The target is a monooxygenase from Roseobacteraceae.

Target sequence: MITEIVTFKVPRTMPREAVLEAFEDSAAAWRAHPKLRRKAYLFDAEAGIAGGVYSWDSIADAKAAHGEDFLARVERVFGSRPTFQYFETPLIVENARDAG

Starting nanobody, numbered sequentially along the chain: EVQLVESGGGVVQPGGSLRLSCAASGFTISKRRMYWYRQAAGIERELIAAITSGGYTSYVDSVKGRFTISRDNSENTMYLQMNSLRAEDTGLYYCATDKDPNSPSGELYWGQGTLVTVSS

The predicted pose of the binder on its target:
Amino acid sequence: MITEIVTFKVPRTMPREAVLEAFEDSAAAWRAHPKLRRKAYLFDAEAGIAGGVYSWDSIADAKAAHGEDFLARVERVFGSRPTFQYFETPLIVENARDAG
Amino acid sequence: EVQLVESGGGVVQPGGSLRLSCAASGFTISKRRMYWYRQAAGIERELIAAITSGGYTSYVDSVKGRFTISRDNSENTMYLQMNSLRAEDTGLYYCATDKDPNSPSGELYWGQGTLVTVSS
């Protein structure tokens, strides 16, 4: 299990609604992705940073999903190039209280 | 089949205006992120303006305040209003959209381009 953290700058003039719209535009593809286990979208409006936290089986799967086309789209939509961090994920805790 | 057809290019003096049109078929423009790119001679195409499905518009610094992207959903047509044109705006202008509107990374569909020449 691999956790991938992707971050990139967002223009300070880009309103929250436009950032969330960009997130929603990509969500269907990520829901349908055959290798992705989970994605959480990140946004810090004060710092002007957005991104995602992805769970994968392998780094190879993560890198295949985030090739040059992905980099080009982030630059096209948000005007910046992302940075990537990779972590082995030996333990996950999931609490079931939200499901009731 | 997706098609994008640009029109409205021409020769104009510095300080002049042009309105470019991008007629789309095979998809609904209100459901897509739409883009204008331009290409000067010997340079790669550069993104200059975008409009999202929700109507948020964005521009590169060199055209902000001079160019306005818009769309007419009833005509399935996107526009680029270009005001205060400068010599450096000369180039081939393309409209584009994502091949798969739901893909986080993907290729673009491109139009054929329309030529804008700004000369005194």
């Amino acid at each position: 299990m691999i956790t991938e953290i992707v971050t990139f700058k967002v223009p300070r003039t880009m309103p929250r609604e436009a950032v969330l719209e960009a997130f929603e535009d990509s969500a269907a593809a990520w829901r349908a992705h055959p290798k992705l286990r989970r994605k959480a979208y990140l946004f810090d409006a004060e710092a002007g940073i957005a991104g995602g936290v992805y769970s994968w089986d392998s780094i190879a799967d993560a890198k295949a999903a985030h090739g040059e086309d992905f980099l080009a789209r982030v630059e096209r939509v948000f005007g910046s190039r992302p940075t990537f961090q990779y972590f082995e994920t030996p333990l996950i805790v999931e609490n079931a209280r939200d499901a009731g | 089949e997706v098609q994008l057809v640009e029109s409205g290019g021409g020769v104009v003096q510095p300080g002049g205006s042009l309105r470019l049109s991008c007629a789309a078929s095979g998809f609904t423009i209100s459901k897509r992120r739409m883009y204008w790119y331009r290409q000067a001679a010997g340079i790669e195409r550069e993104l200059i303006a975008a409009i999202t499905s929700g109507g948020y518009t964005s521009y590169v610094d060199s055209v902000k305040g001079r160019f306005t992207i818009s769309r007419d959903n009833s005509e399935n047509t996107m526009y680029l209003q270009m005001n205060s044109l400068r010599a450096e705006d000369t180039g081939l202008y393309y409209c584009a959209t994502d091949k798969d509107p739901n893909s986080p990374s993907g290729e673009l569909y491109w139009g054929q381009g329309t030529l804008v020449t700004v000369s005194s």

All structures and binding outcomes here are computational predictions, and none has been measured.

## Design 1: N102M and P104Y

With N102M and P104Y in the binder's CDR3 loop, predicted binding is about the same, so the starting sequence remains the current lead. M102 still touches target A28 but lacks the backbone hydrogen bond that N102 makes to A29. Y104 meets target H33 instead of A29 and W30, and binder R33 loses contact with target A22. Gains and losses may roughly cancel.

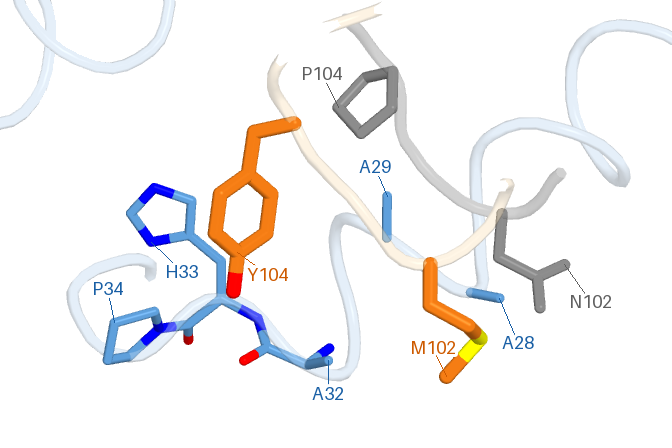
N102M and P104Y near target A28, A29 and H33, with the old binder laid onto the new pose, old side chains in gray, new ones in orange and target residues in blue. These views use one predicted model apiece and draw its polar contacts as dashes; some don't hold up in repeat predictions, and the text doesn't count them.

## Design 2: Y56R and L108D

The design combining Y56R in CDR2 with L108D in CDR3 scores below the current lead. Binder Y56 normally lies against target M14, P15 and A18, and binder L108 against target R76. Both swaps put charge into these packing contacts, but the variant cannot be placed reliably on the target, and their effects cannot be separated.

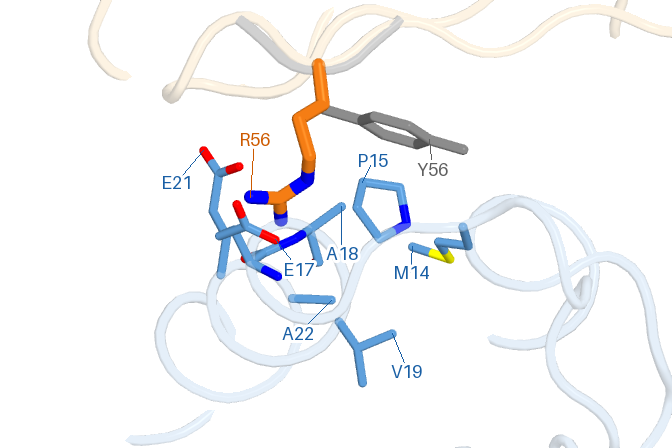
Y56R laid onto the earlier pose, beside target M14, P15 and A18.

## Design 3: D98N

D98N in CDR3 is predicted to impair binding and is dropped. Binder D98 forms a salt bridge with target R76. Asparagine has nearly the same shape but no charge, which suggests that the charge matters here, although there is no dependable model of the new complex to confirm it.

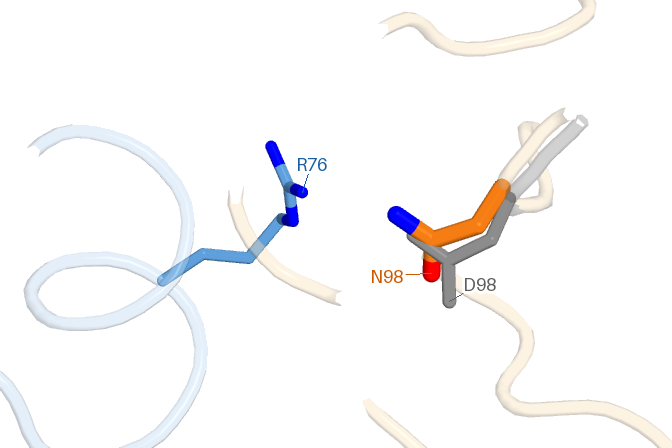
D98N laid onto the earlier pose, beside target R76.

## Design 4: S53K

Predicted binding is stronger with S53K in CDR2, and this design becomes the current lead. The serine hydrogen-bonds to target E21 through both its backbone and its side chain. Lysine keeps the backbone bond, lies along E21 and reaches target D25 to form a salt bridge. A long, positive side chain seems to suit this acidic stretch of helix, enough to offset losing binder T52's hydrogen bond to target E21 and binder R33's contact with target A22.

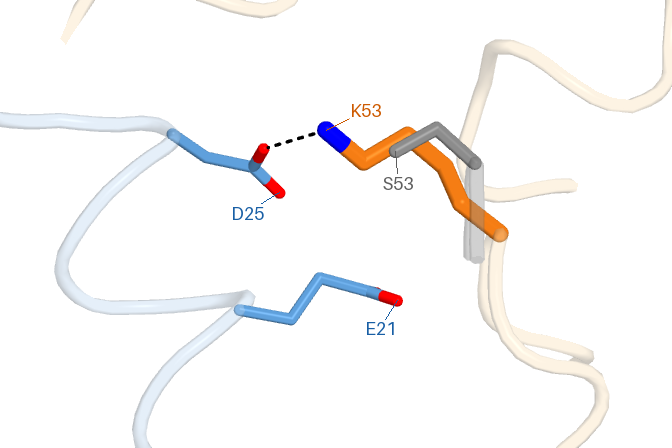
S53K with target E21 and D25.

## Design 5: G106S

Adding G106S in CDR3 has a positive predicted effect, so the current lead now carries S53K and G106S. Glycine offers only a backbone hydrogen bond to target R76. Serine preserves it while touching and hydrogen-bonding to target D69, and binder P101 gains a backbone hydrogen bond to target R73. The small hydroxyl side chain appears to add an attachment to this helix without disturbing the existing one.

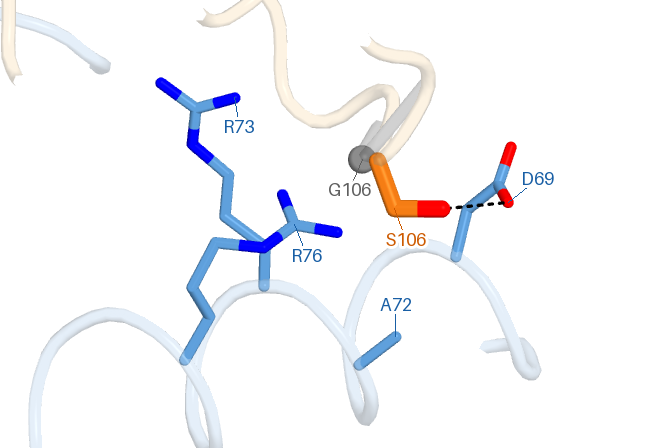
G106S with target D69, A72, R73 and R76.

## Design 6: Y56R

On its own, Y56R scores far below the current lead. In the lead, binder Y56 hydrogen-bonds to target T13 and spreads across T13, M14, P15 and A18. The arginine variant has no reliable placement, so its contacts are unknown. A flexible, charged chain is probably a poor substitute for a flat ring on this largely nonpolar patch.

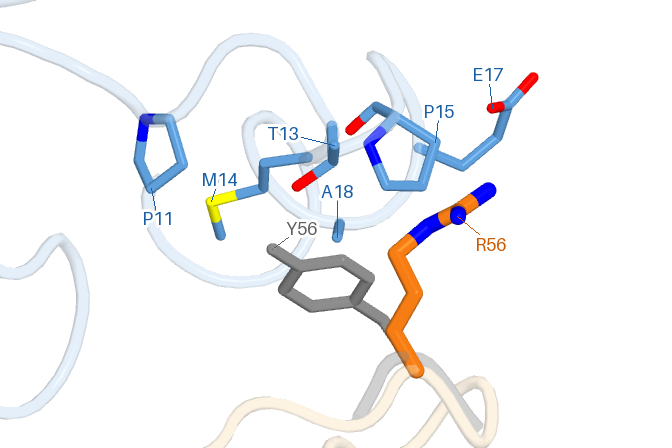
Y56R laid onto the earlier pose, near target T13, M14, P15 and A18.

## Design 7: L108W

L108W makes predicted binding much weaker, and leucine stays. Binder L108 rests against target R76, the same arginine that binder D98 and S106 engage. Tryptophan may be too bulky for this busy spot, though the modelled complex is too uncertain to show a specific clash.

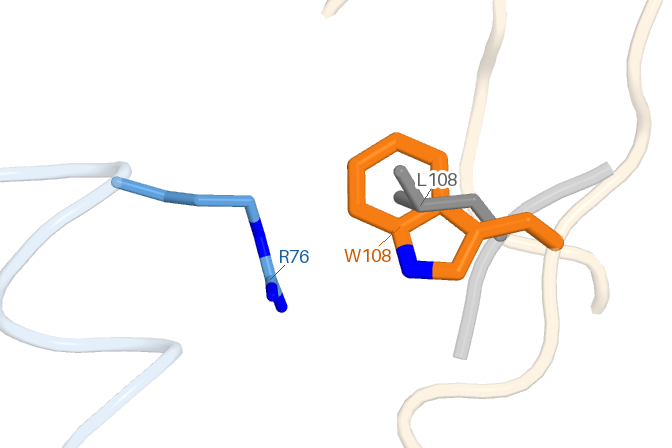
L108W beside target R76.

## Design 8: Y56H

The predicted effect of Y56H is negative, so the current lead keeps its tyrosine. Histidine touches target P15, E17 and A18 but gives up T13 and M14. Elsewhere, binder T52 regains its hydrogen bond to target E21, while binder K53 stops lying along E21 and binder P101 loses its bond to target R73. The smaller, more polar ring seems to cover the tyrosine's patch only in part.

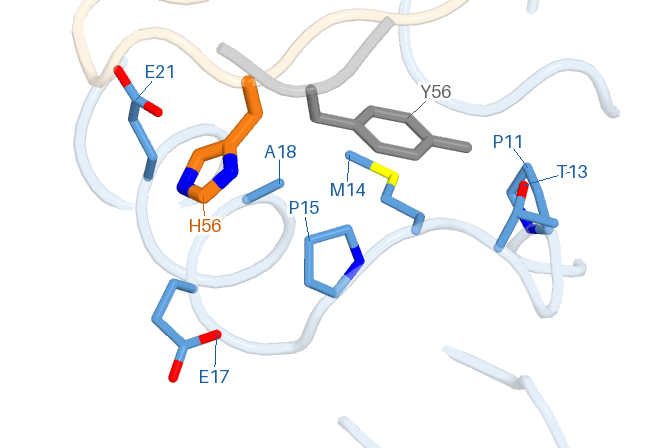
Y56H with target T13, M14, P15, E17 and A18.

## Design 9: S106M

S106M is predicted to impair binding and is not carried forward. Methionine lies against target D69, A72 and R76, but the serine's hydrogen bond to D69 and backbone bond to R76 both disappear. Broader nonpolar contact apparently does not make up for these well-placed polar interactions.

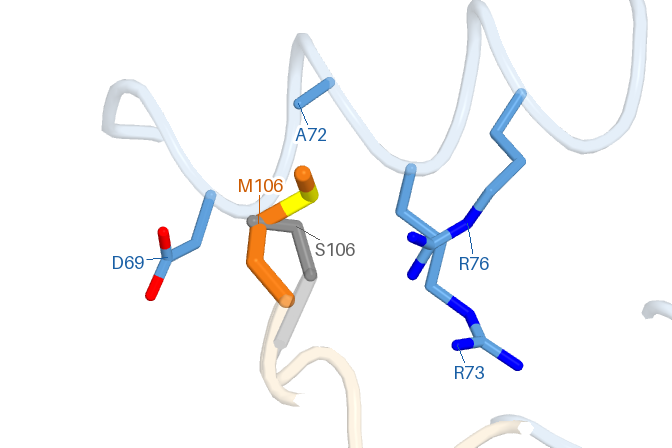
S106M with target D69, A72 and R76.

## Design 10: Y56K

With Y56K, the design scores far below the current lead. The swap removes the ring that covers target T13, M14, P15 and A18, and no trustworthy binding arrangement emerges. Lysine thus echoes arginine. The side chain that suits binder position 53 seems misplaced here, where the facing surface is mostly nonpolar.

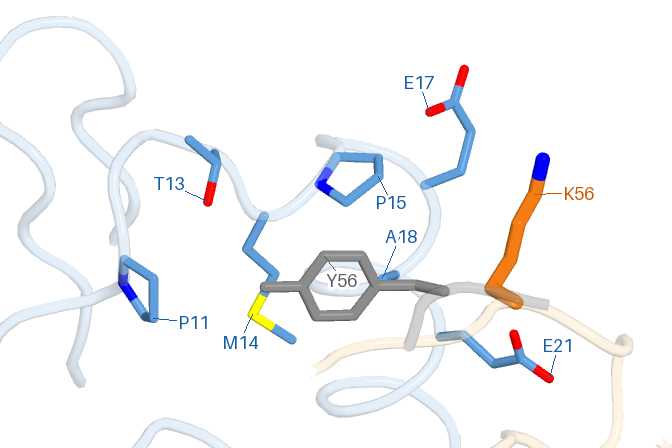
Y56K near target T13, M14, P15 and A18.

## Design 11: T52S and P104L

Together, T52S in CDR2 and P104L in CDR3 are predicted to improve binding, and both join the current lead. Binder T52 only grazes target E21, whereas S52 hydrogen-bonds to it. Binder P104 touches target A29 in the preceding lead, and L104 extends that nonpolar contact to W30.

These gains appear to outweigh the loss of binder Y56's interactions with target T13 and binder P101's backbone bond to target R73. Because the swaps arrive together, neither can take the credit alone.

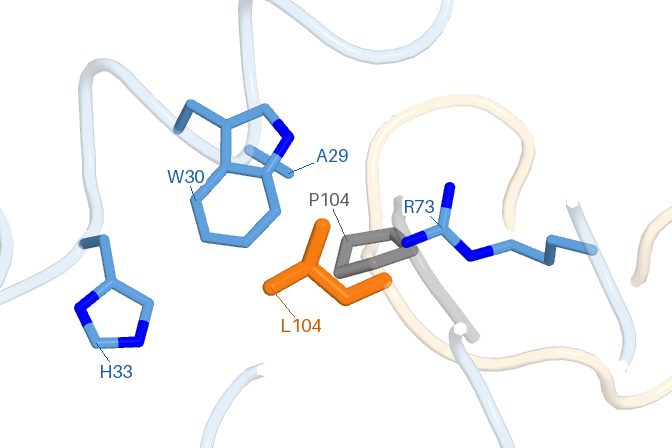
P104L with target A29, W30, H33 and R73.

## Design 12: L108D

Predicted binding is weaker with L108D, so leucine is retained. Aspartate turns the packing against target R76 into a salt bridge. Binder Y35 also gains a hydrogen bond to R76, binder N102 a contact with target A28, and binder S103 a backbone bond to target R73, while binder S106 loses its backbone bond to R76.

These contacts alone do not explain the result. One possibility is that stripping water from another carboxylate costs more than it returns when binder D98 already pairs with that arginine.

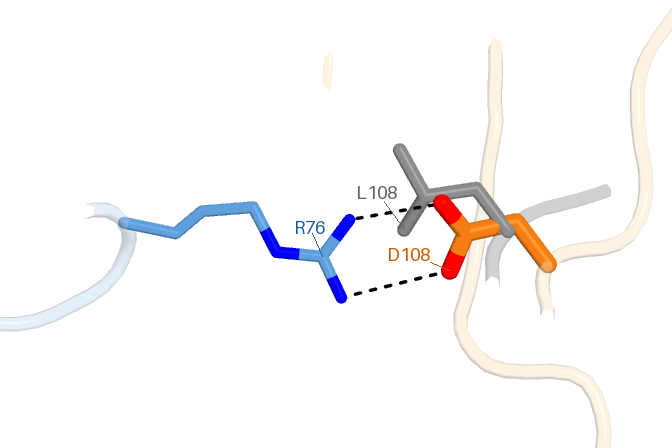
L108D beside target R76.

## Design 13: K53Y and L108Y

Pairing K53Y with L108Y has a strongly negative predicted effect, and neither swap is kept. The first removes the charge that pairs with target D25, and the second replaces the leucine beside target R76 with a large ring. Either could be costly, but the binder's position is too uncertain to read new contacts.

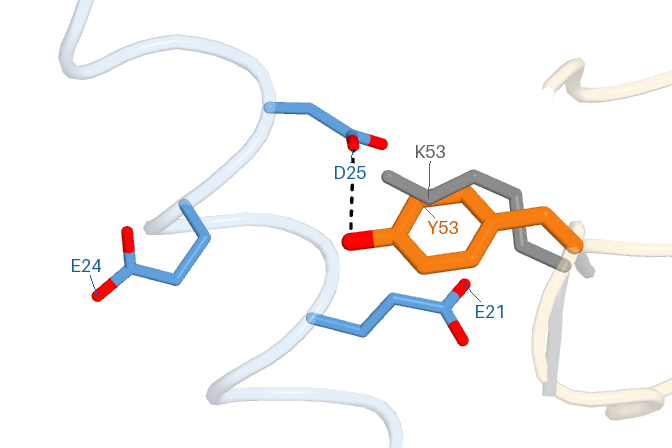
K53Y with target E21, E24 and D25.

## Design 14: Y56I and S105E

The design with Y56I and the CDR3 swap S105E scores far below the current lead. Isoleucine keeps target P15 and A18 and adds E17, but loses the tyrosine's contact with M14. Binder position 105 only brushes target D69 and R73 with either side chain. The visible change is therefore at position 56, although an effect of the added charge cannot be excluded.

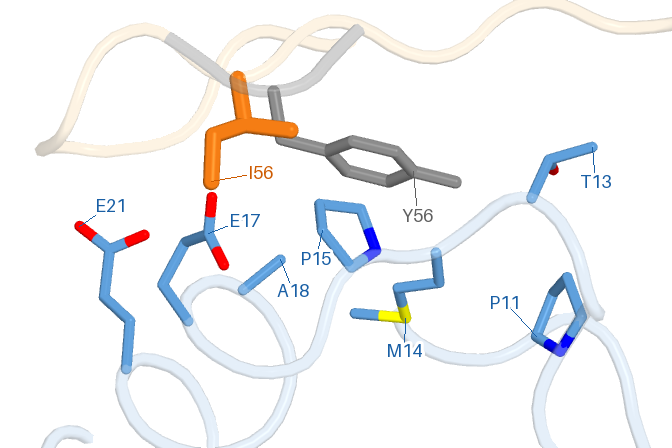
Y56I with target M14, P15, E17 and A18.

## Design 15: L104M

L104M leaves predicted binding essentially unchanged, and the current lead stands. Leucine touches target A29 and W30, while methionine touches W30 and H33. This position seems to tolerate different nonpolar shapes, both of which reach the target's tryptophan.

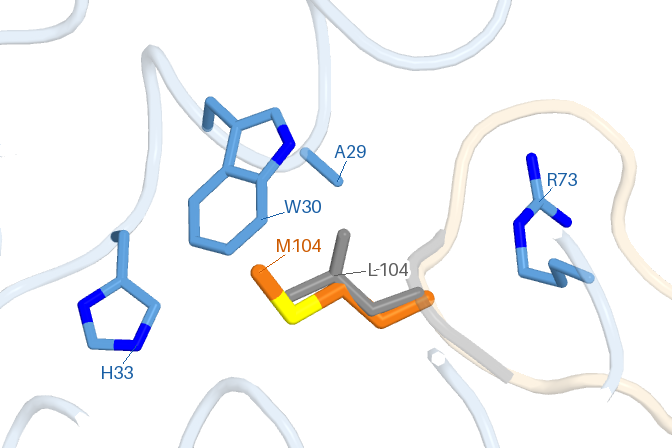
L104M with target A29, W30 and H33.

## Design 16: Y56L

Y56L is predicted to impair binding severely and is set aside. Leucine contacts target E17 and A18, losing the tyrosine's hold on M14 and P15. Hydrophobicity alone therefore seems insufficient. Taken with the milder setback for histidine, this suggests that the patch favors a broad, flat ring.

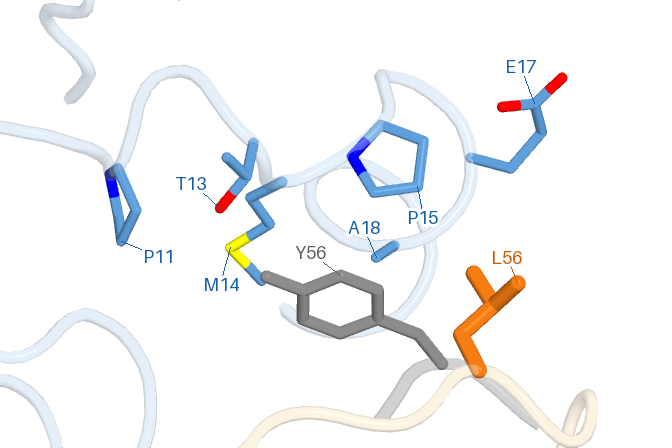
Y56L with target M14, P15, E17 and A18.

## Design 17: S52N

S52N scores about level with the current lead, which keeps its serine. Asparagine preserves the hydrogen bond to target E21 and adds some packing there, and binder R33 gains a salt bridge to the same glutamate. A compact hydrogen-bond donor seems sufficient, and the contacts do not reveal why the extra interactions bring no gain.

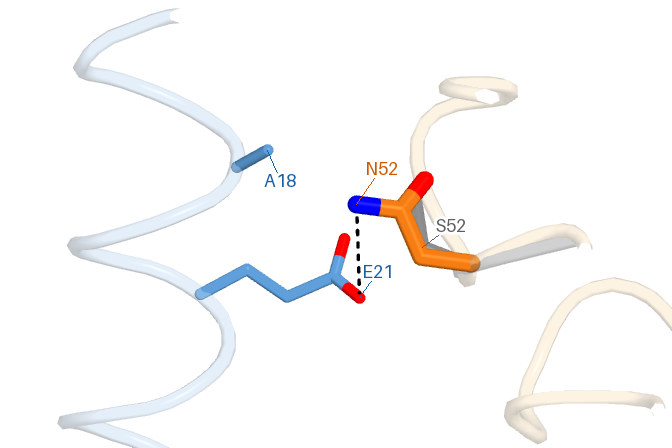
S52N with target A18 and E21.

## Design 18: R33K and S103Q

Combining R33K in CDR1 with S103Q in CDR3 gives weaker predicted binding, so both are dropped. Binder R33 leans on target V77, whereas K33 forms a salt bridge with target D25, already a partner of binder K53. Position 103 of the binder stays at the fringe of target A29 and R73. Losing the V77 contact may be the cost, but neither swap is tested alone.

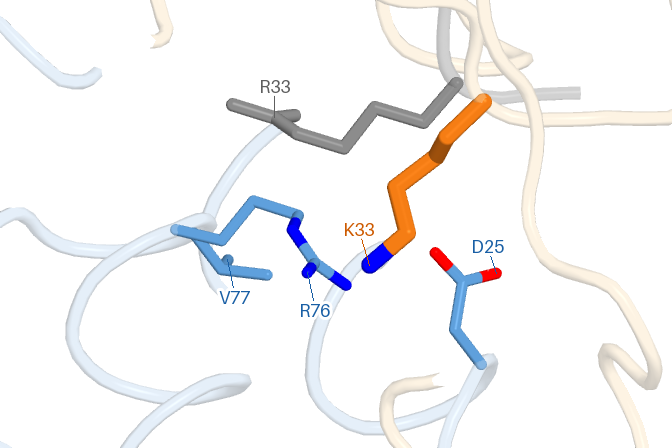
R33K with target D25, R76 and V77.

## Design 19: S52R

The predicted effect of S52R is negative, and serine stays. Arginine gives up the hydrogen bond to target E21 and instead reaches V77, touching it and bonding to its backbone. Binder S103 gains a backbone bond to target R73, but binder R33 now sits close to that same positive residue. The lost E21 bond and the charge repulsion plausibly outweigh the new contacts.

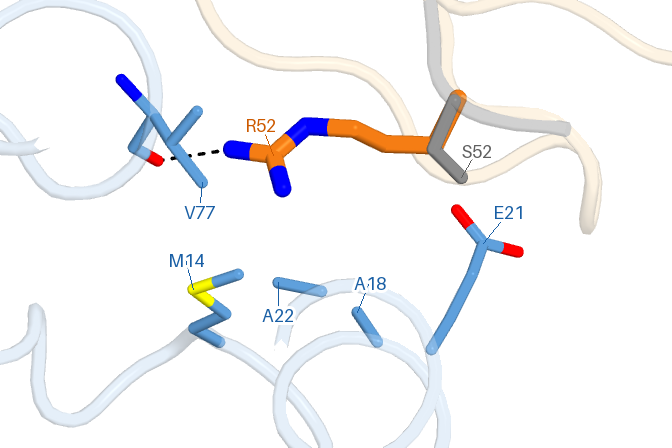
S52R with target A18, E21, A22 and V77.

## What this target wants from a binder

The best design overall is design 11, which carries T52S, S53K, P104L and G106S. It scores far above the starting nanobody, and its interface is predicted with confidence.

Final sequence: EVQLVESGGGVVQPGGSLRLSCAASGFTISKRRMYWYRQAAGIERELIAAISKGGYTSYVDSVKGRFTISRDNSENTMYLQMNSLRAEDTGLYYCATDKDPNSLSSELYWGQGTLVTVSS

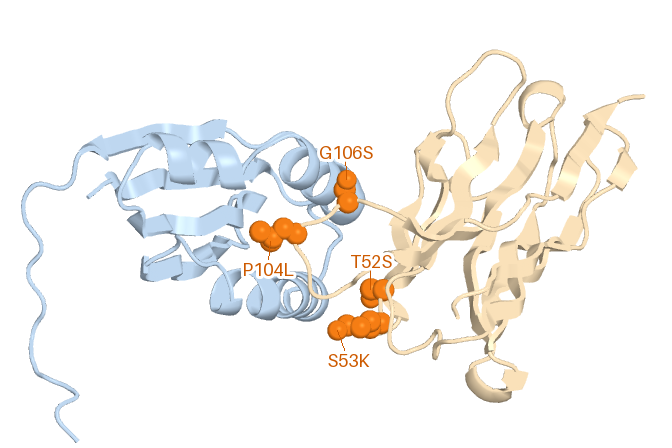
The whole final complex, with the target in pale blue, the binder in pale orange and side chains that differ from the start as orange spheres.

In CDR2, the predictions favor a compact hydrogen-bond donor, serine or asparagine, at position 52 facing target E21, and lysine at 53 reaching target D25. The backbones of binder K53 and G54 also hold E21. Tyrosine at binder position 56 covers target M14, P15 and A18, and every replacement tried scores below it.

The other main anchor is target R76. Binder D98 supplies its salt bridge, Y35, L47 and L108 pack around it, and framework Y37 and the S106 backbone hydrogen-bond to it. Nearby, the predictions favor a small polar serine at binder position 106 for target D69, leucine or methionine at 104 for target W30, and probably arginine at 33 for target V77.

The models argue against positive or aliphatic side chains at binder position 56, long ones at 52 or 106, neutralizing D98, and large rings or an acid at 108. They favor side chains matched in size and chemistry to the facing surface, since an extra contact or salt bridge does not by itself ensure stronger predicted binding.